Researcher: The target is a DUF4440 domain-containing protein from Thermoactinomycetaceae: MNEVFAYWYNTADLQKLLSLYEETAIHVTKEGETTVGLENIKKDLQLLLGLNGHMTSVNLSTVINGNIALLQAKFVLRDRSKENILVQGITSEVLRRQPDGSWKYMIDRPFSQIV

The starting minibinder is: SKLSPKEEKKLIRKAKKDLRKILKKVEKEEKKAEKTGDELEEAEALQDLFAAVMKIPNGEQLMLQHMGGNDFEGFKKALEEFLKVLEEKEKALN

The predicted pose of the binder on its target:
């Protein structure tokens, strides 16, 4: 799943990135604030795309219970030379299986807080 | 669209051939990553292999349905399942 996100990020395809989210998806900001819905997610994705970087994503953990999954991944966004890290984090994401068998983000927390 | 069964079989055979090539590359990159141990190079290699699958017809949908592949072994299993699905579709066109 996060590999698909990185692919569409690297081609700068905002509509494909948005298609990975449920309409009512919850996004948790770096500051810990929750936002709801695709309009708020679109704003955050536009800012991320504006960094004009190259993203890699490696899943660290996947736990599936029926139609719900908990996913953790490490993402790294580098500049176009790949020499400098612009943004990185460990995600915690809840996904829901759709009727067609695909998975979509239901809750997206790109910057997991260690407590 | 309006593909004949013969045309559909040809597309499936092409996709299977491309998947088998990608699967071989996965195995080569897995062995390379074991020797180097470089996490960044491993992540880039997985991403390049994943991008190749995205270019195969229905590759994106398969990847959106796949939740087990977070390393070379998981990705390899996903591609093997995709090959099985294509083999079944080809057989159903007989």
């Amino acid at each position: 799943m996060n590999e698909v996100f990185a692919y569409w990020y690297n081609t700068a395809d905002l509509q494909k990135l948005l298609s990975l989210y449920e309409e009512t998806a919850i996004h948790v900001t770096k500051e810990g604030e929750t936002t709801v819905g695709l309009e708020n997610i679109k704003k955050d994705l536009q800012l991320l795309l504006g960094l004009n970087g190259h993203m890699t994503s490696v899943n660290l953990s996947t736990v599936i219970n029926g139609n719900i999954a908990l996913l953790q991944a490490k993402f790294v966004l580098r500049d176009r030379s790949k020499e400098n890290i612009l943004v990185q984090g460990i995600t915690s994401e809840v996904l829901r299986r759709q009727p067609d068998g695909s998975w979509k983000y239901m809750i997206d927390r790109p910057f997991s807080q260690i407590v | 669209s309006k593909l004949s069964p013969k045309e559909e079989k040809k597309l499936i055979r092409k996709a299977k051939k491309d998947l088998r090539k990608i699967l071989k590359k996965v195995e080569k990159e897995e062995k390379k990553a074991e020797k180097t141990g470089d996490e960044l190079e491993e992540a880039e290699a997985l991403q390049d292999l994943f991008a190749a699958v995205m270019k195969i017809p229905n590759g994106e949908q398969l990847m959106l349905q796949h939740m087990g592949g977070n390393d070379f072994e998981g990705f390899k299993k996903a591609l093997e399942e995709f090959l099985k699905v294509l083999e079944e579709k080809e057989k159903a066109l007989n």

Where do they meet?

Modeller: Binder helix 2 runs past target Glu3, Val4, Tyr7 and Trp8 on a helix and His54 to Thr56 on a strand. Binder helix 3 and the following loop reach target Met1, Ile64 and Trp103. Every structure and outcome here is a computational prediction, not an assay result. Each step mutates the reference, meaning the best binder so far.

Researcher: What does H66W do to the interaction?

Modeller: It is predicted to tighten it, and becomes the reference. In the binder's loop, histidine grazes target Met1, and tryptophan also brushes Glu3. Binder Glu44 gains bonds to target Thr56 and Arg78, so the benefit may be indirect.

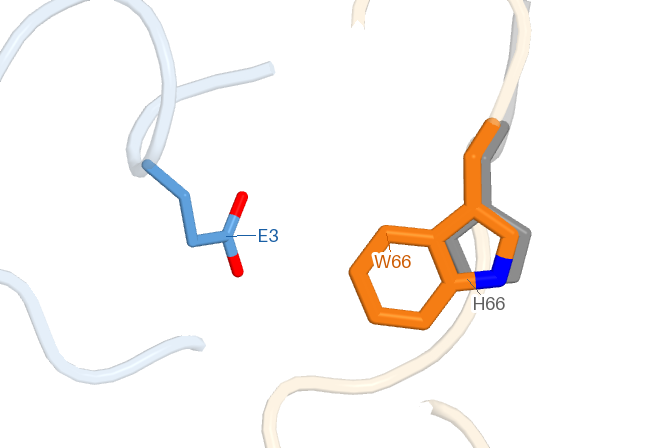
H66W beside target Glu3, with the old side chain gray, the new one orange and target residues blue. In every panel, a dashed line is a polar contact in that particular model; the text counts only contacts that most of the models share.

Researcher: Is A43I with A51R bad news for binding?

Modeller: Yes, the prediction is far worse. On binder helix 2, Ile43 adds target Thr56 to alanine's contact with Val58, and Arg51 still meets target Tyr7. Binder Glu44 loses its new bonds. Crowding is plausible, but neither mutation is isolated.

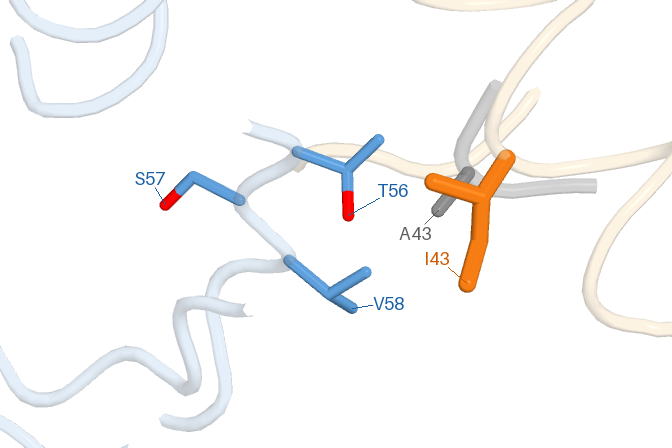
A43I with target Thr56, Ser57 and Val58.

Researcher: Does L64R strengthen or weaken the complex?

Modeller: Neither, as modelled. This helix 3 residue trades target Met1 for Leu20 and hydrogen bonds to Ser19. Its backbone bond to target Trp103 survives, and may matter more than the side chain.

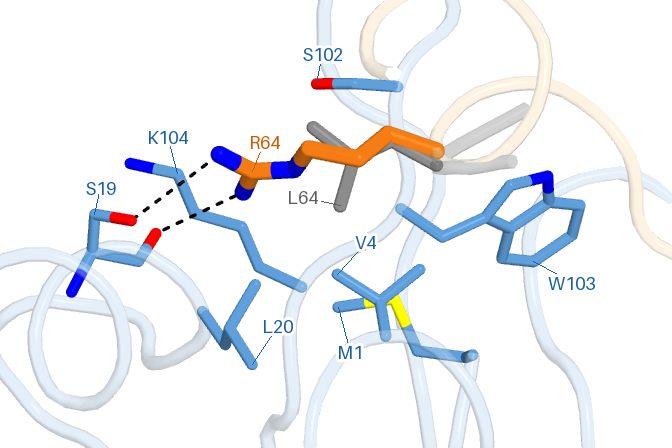
L64R amid target Met1, Val4, Ser19, Leu20 and Trp103.

Researcher: How does binding shift, if at all, with E44D?

Modeller: No real shift is predicted. The shorter acid keeps its hydrogen bond to target Thr56 but loses His54 and the salt bridges to Arg78 and Lys82, suggesting those are dispensable.

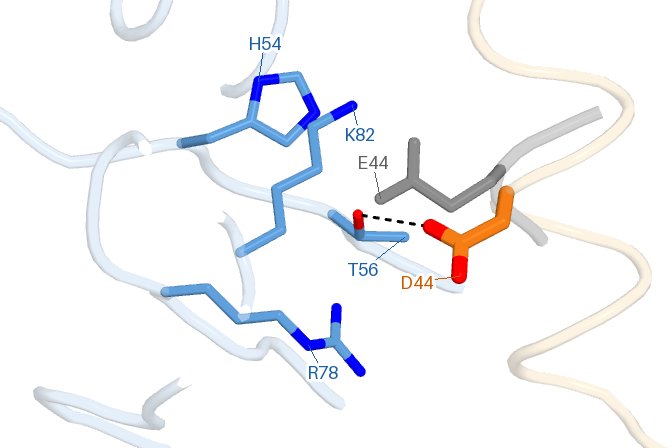
E44D with target His54, Thr56, Arg78 and Lys82.

Researcher: What do L64Y and M67Y do together?

Modeller: They loosen the predicted interaction. Binder Tyr64 gains a hydrogen bond to target Trp8. In the loop, Tyr67 picks up target Ile64 but gives up methionine's contacts with Leu95 and Trp103. The ring may suit that hydrophobic patch poorly, though either mutation could be responsible.

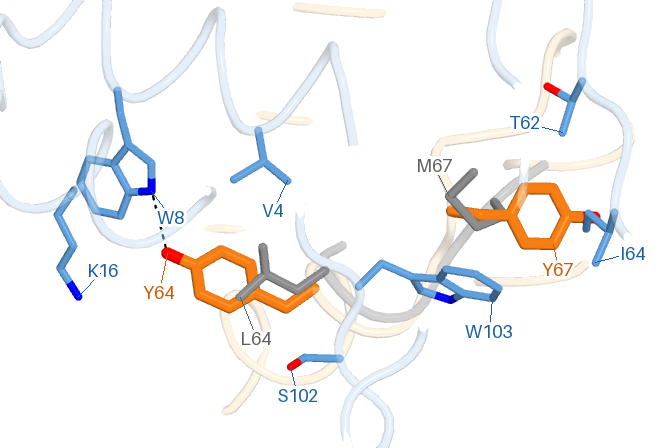
L64Y and M67Y near target Trp8, Thr62, Ile64 and Trp103.

Researcher: Are M54T and M67I bad news?

Modeller: Yes, predicted binding falls. Binder Met54 on helix 2 rests against target Val4, Tyr7 and Trp8, whereas threonine hardly reaches Tyr7. Binder Ile67 remains among hydrophobic neighbours, so I suspect the lost packing at 54, without a separate test.

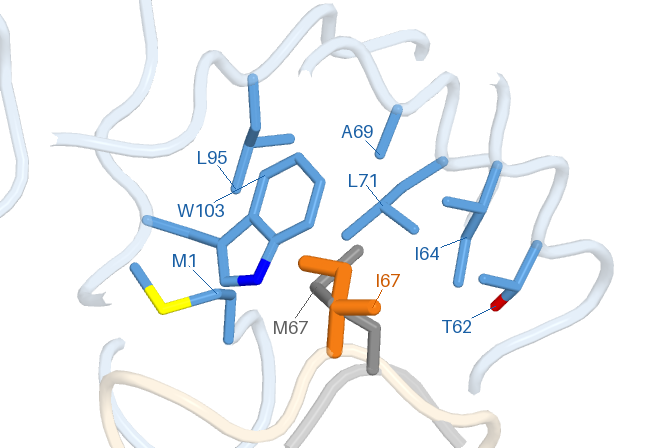
M67I amid target Ile64, Ala69, Leu71, Leu95 and Trp103.

Researcher: Does E44D with L64M strengthen or weaken the complex?

Modeller: The prediction says neither. Binder Asp44 holds target Thr56 and Arg78. Binder Met64 keeps leucine's contacts and adds target Leu20 and Ser102, with no evident reward.

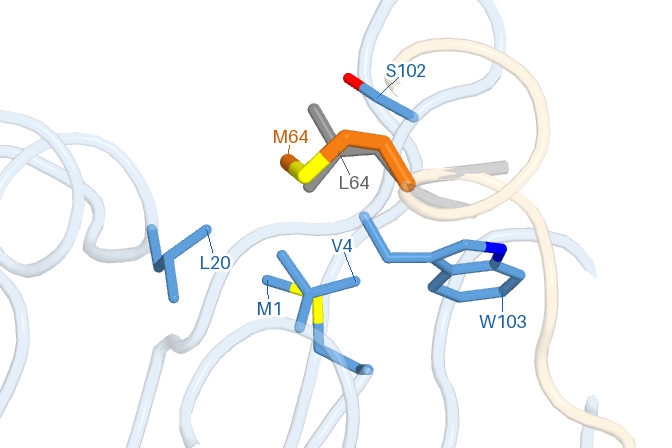
L64M with target Met1, Val4, Leu20, Ser102 and Trp103.

Researcher: How does binding shift with F50R?

Modeller: It stays level in the prediction. Phenylalanine on helix 2 leans against target Glu3, while arginine scarcely touches it and forms no salt bridge. The ring appears unnecessary.

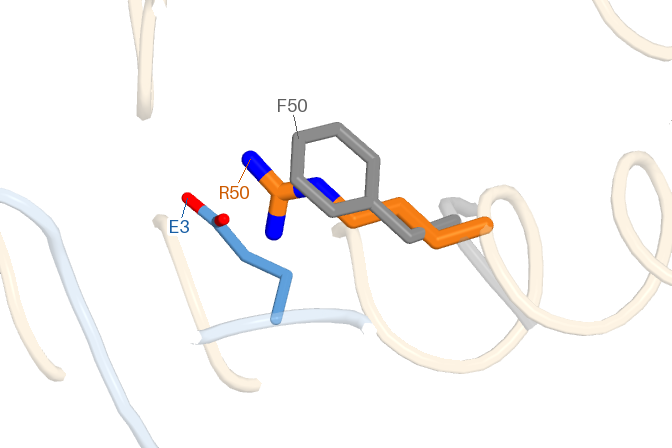
F50R beside target Glu3.

Researcher: What does W66Q do to the interaction?

Modeller: It is expected to loosen it. Glutamine keeps the faint contact with target Met1 and loses Glu3. Tryptophan outperforms both residues tried in its place, though such light contacts hardly explain why.

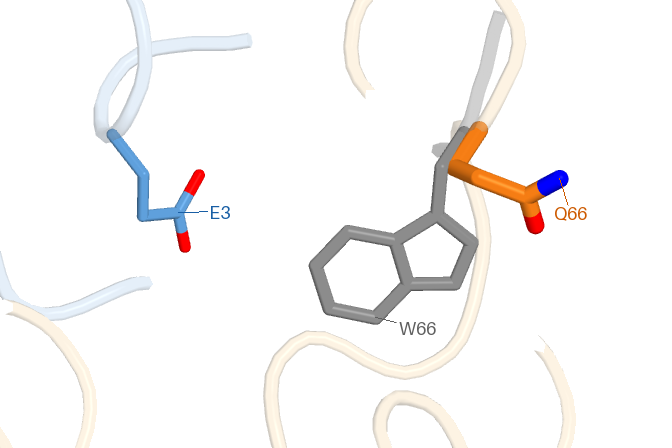
W66Q beside target Glu3.

Researcher: Is F50V bad news?

Modeller: No, it's predicted to be good news, and joins the reference. Valine still touches target Glu3, now accompanied by binder Leu46 and Gln47, the latter also reaching target Ala6. A compact side chain may let the helices settle together.

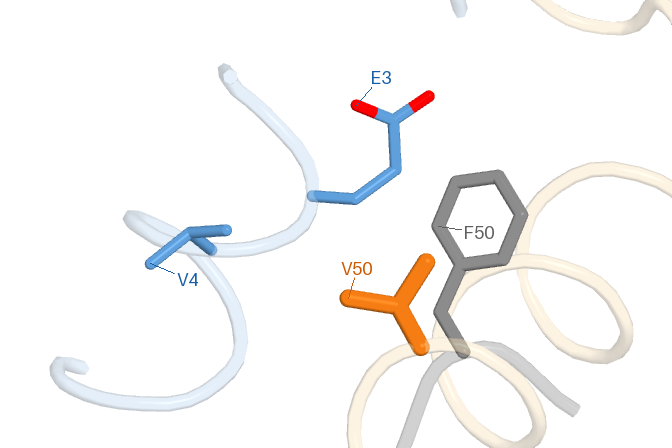
F50V with target Glu3 and Val4.

Researcher: Does M67P strengthen or weaken the complex?

Modeller: Neither, by the prediction, so methionine stays. Proline keeps target Ile64 and Trp103, drops Thr62, Ala69 and Leu95, and gains a backbone hydrogen bond with Met1. Binder Glu39 also pairs with target Lys74. Gains and losses seem to cancel.

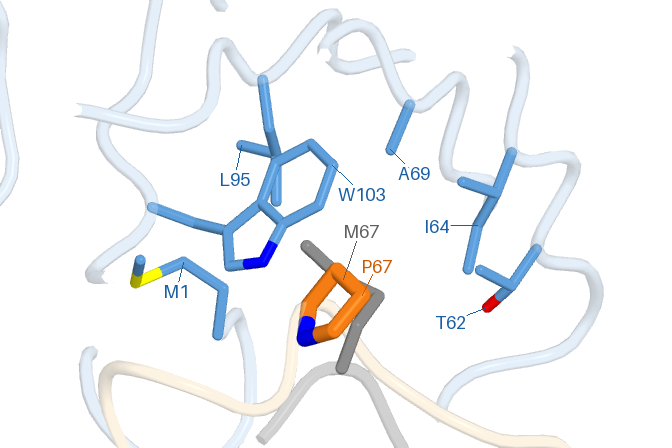
M67P amid target Met1, Thr62, Ile64, Ala69, Leu95 and Trp103.

Researcher: How does binding shift with L46E and A51F?

Modeller: Sharply downward in the prediction, and the binder can't be placed reliably. In the reference, binder Leu46 meets target Glu3 and binder Ala51 meets target Tyr7. Charge repulsion at the first or crowding at the second is plausible, but conjectural.

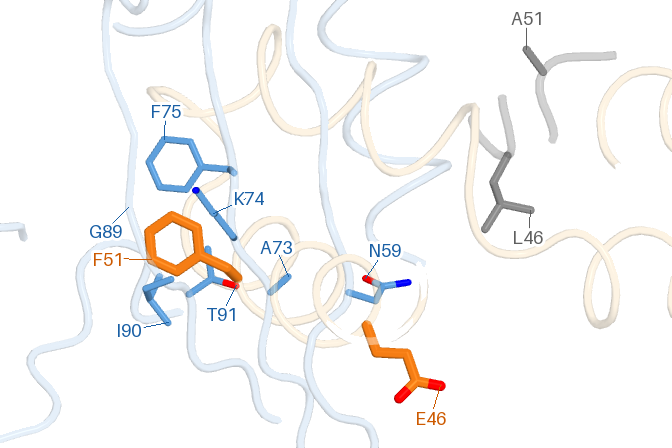
L46E and A51F laid onto the earlier design's pose, with target Asn59, Lys74, Phe75 and Ile90 among the residues drawn.

Researcher: What do A51R and M54I do?

Modeller: They loosen the modelled interaction. Binder Arg51 still meets target Tyr7, while binder Ile54 keeps target Tyr7 and Trp8 but loses Val4. Both variants carrying A51R fare poorly, though it never appears alone.

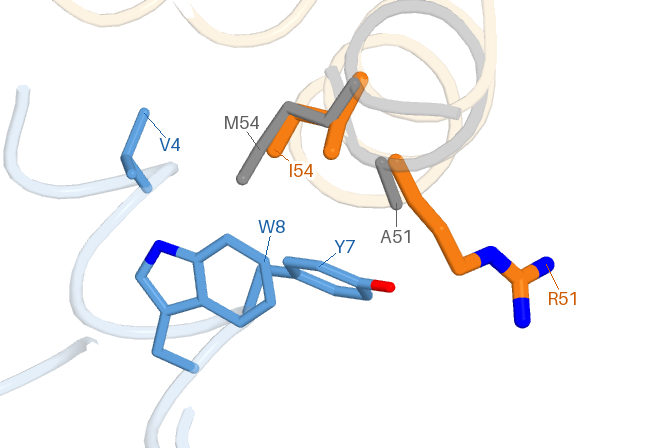
A51R and M54I with target Val4, Tyr7 and Trp8.

Researcher: Is L64S bad news?

Modeller: Neither good nor bad, as computed. Serine gives up packing against target Met1 but keeps the backbone bond to Trp103, more evidence that this side chain contributes little.

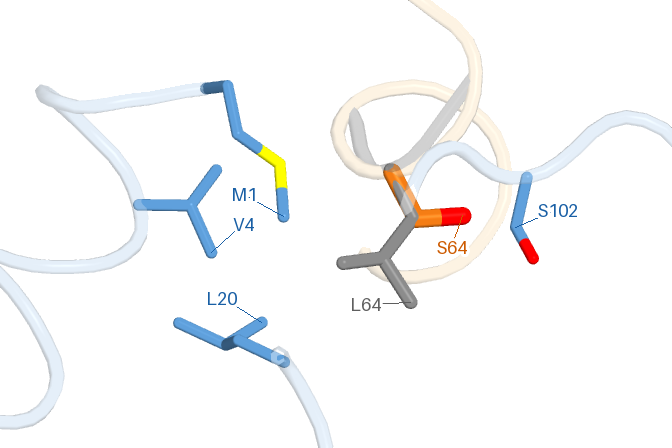
L64S with target Met1, Val4, Leu20 and Ser102.

Researcher: Does E44Y strengthen or weaken the complex?

Modeller: It is predicted to weaken it greatly. Tyrosine lies against target Val58, abandoning the bonds to His54, Thr56, Arg78 and Lys82, and neighbouring binder residues lose contacts too. Since aspartate is tolerated, this spot probably wants a modestly sized acid that can bond to target Thr56.

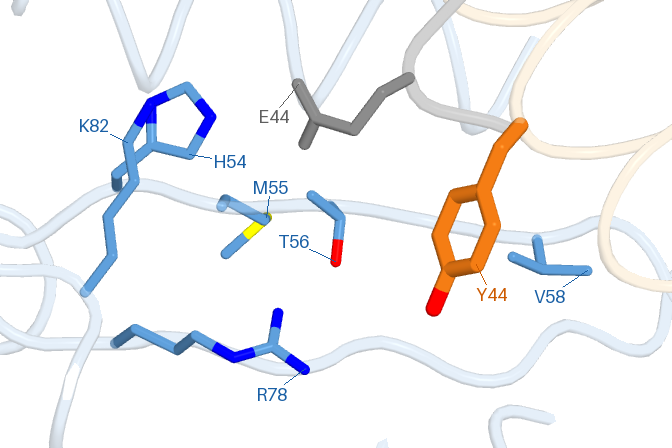
E44Y near target His54, Thr56, Val58, Arg78 and Lys82.

Researcher: How does binding shift with V50I and Q61K?

Modeller: The prediction barely moves. Isoleucine touches target Glu3 as valine does. On binder helix 3, Lys61 loses glutamine's hydrogen bond to target Asp100, and no salt bridge replaces it.

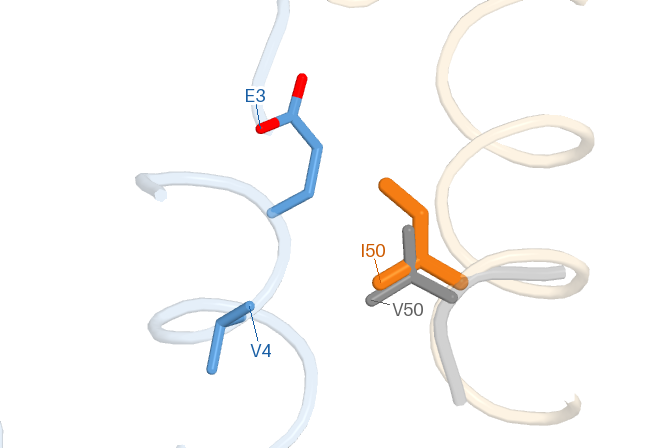
V50I with target Glu3 and Val4.

Researcher: What do M67L and N70F do?

Modeller: They loosen the interaction in the model. Binder Leu67 keeps target Trp103 and gains Leu71 and a backbone bond to Thr62, but loses Ile64, Ala69 and Leu95. Binder residue 70 moves from near target Asn59 to Glu3. The loop may be rearranging, through either mutation.

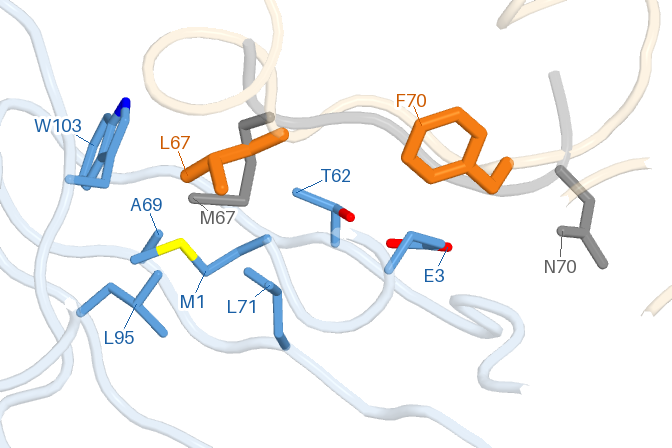
M67L and N70F near target Glu3, Thr62, Leu71 and Trp103.

Researcher: Is L46Y with M67P bad news?

Modeller: No, the prediction is good news, and both enter the reference. Tyrosine keeps leucine's packing against target Glu3 and adds a hydrogen bond to it. Proline again bonds through its backbone with target Met1. As M67P alone changes little, tyrosine probably supplies the gain, perhaps with proline's help.

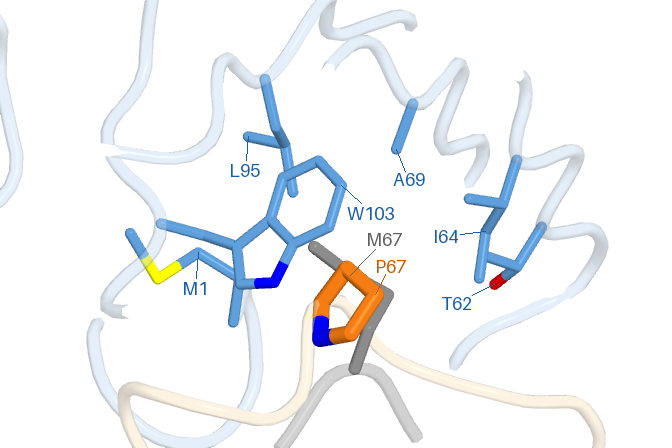
M67P with target Met1, Thr62, Ile64, Ala69, Leu95 and Trp103.

Researcher: Does A43M with N70L strengthen or weaken the complex?

Modeller: It weakens the predicted complex. Methionine extends beyond alanine's contact with target Thr56 to Ser57, Val58, Lys74 and Val76, while leucine loses asparagine's light touch along target Asn59 to Thr62. Wider contact is no guarantee, and the cost could come from either mutation.

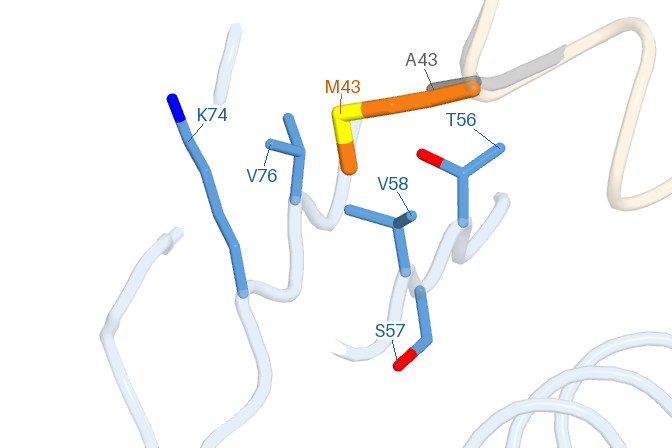
A43M with target Thr56, Ser57, Val58, Lys74 and Val76.

Researcher: Which design is best overall?

Modeller: The one carrying L46Y, F50V, H66W and M67P. It is predicted to bind far better than the start, with a confidently modelled interface: SKLSPKEEKKLIRKAKKDLRKILKKVEKEEKKAEKTGDELEEAEAYQDLVAAVMKIPNGEQLMLQWPGGNDFEGFKKALEEFLKVLEEKEKALN

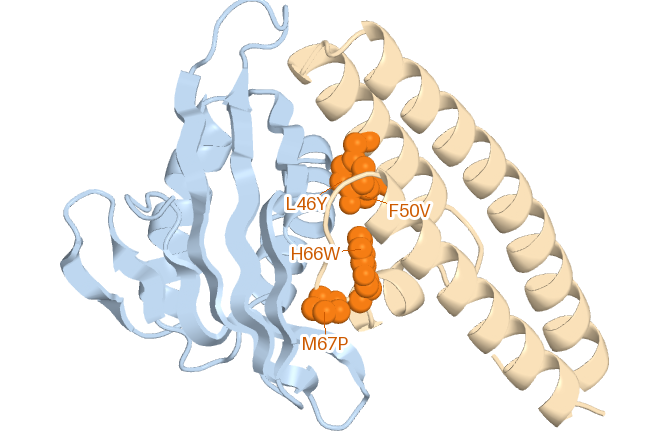
The final complex, with the target pale blue, the binder pale orange and side chains that differ from the start as orange spheres.

Researcher: What does this target want from a binder?

Modeller: Around target Glu3, the predictions favor a hydrogen-bonding tyrosine at binder position 46, a compact hydrophobic residue at 50 and tryptophan at 66. They favor an acid at binder 44, facing target Thr56, and methionine at 54 against target Val4, Tyr7 and Trp8. Binder 64 keeps its backbone bond to target Trp103 with varied side chains, while methionine or proline at 67 covers target Ile64 and Trp103.

They argue most clearly against tyrosine at binder 44 and glutamine at 66. With less certainty, since these mutations come in pairs, they also disfavor enlarging the alanines at 43 and 51, an acid at 46, shortening 54 and a large hydrophobic residue at 70.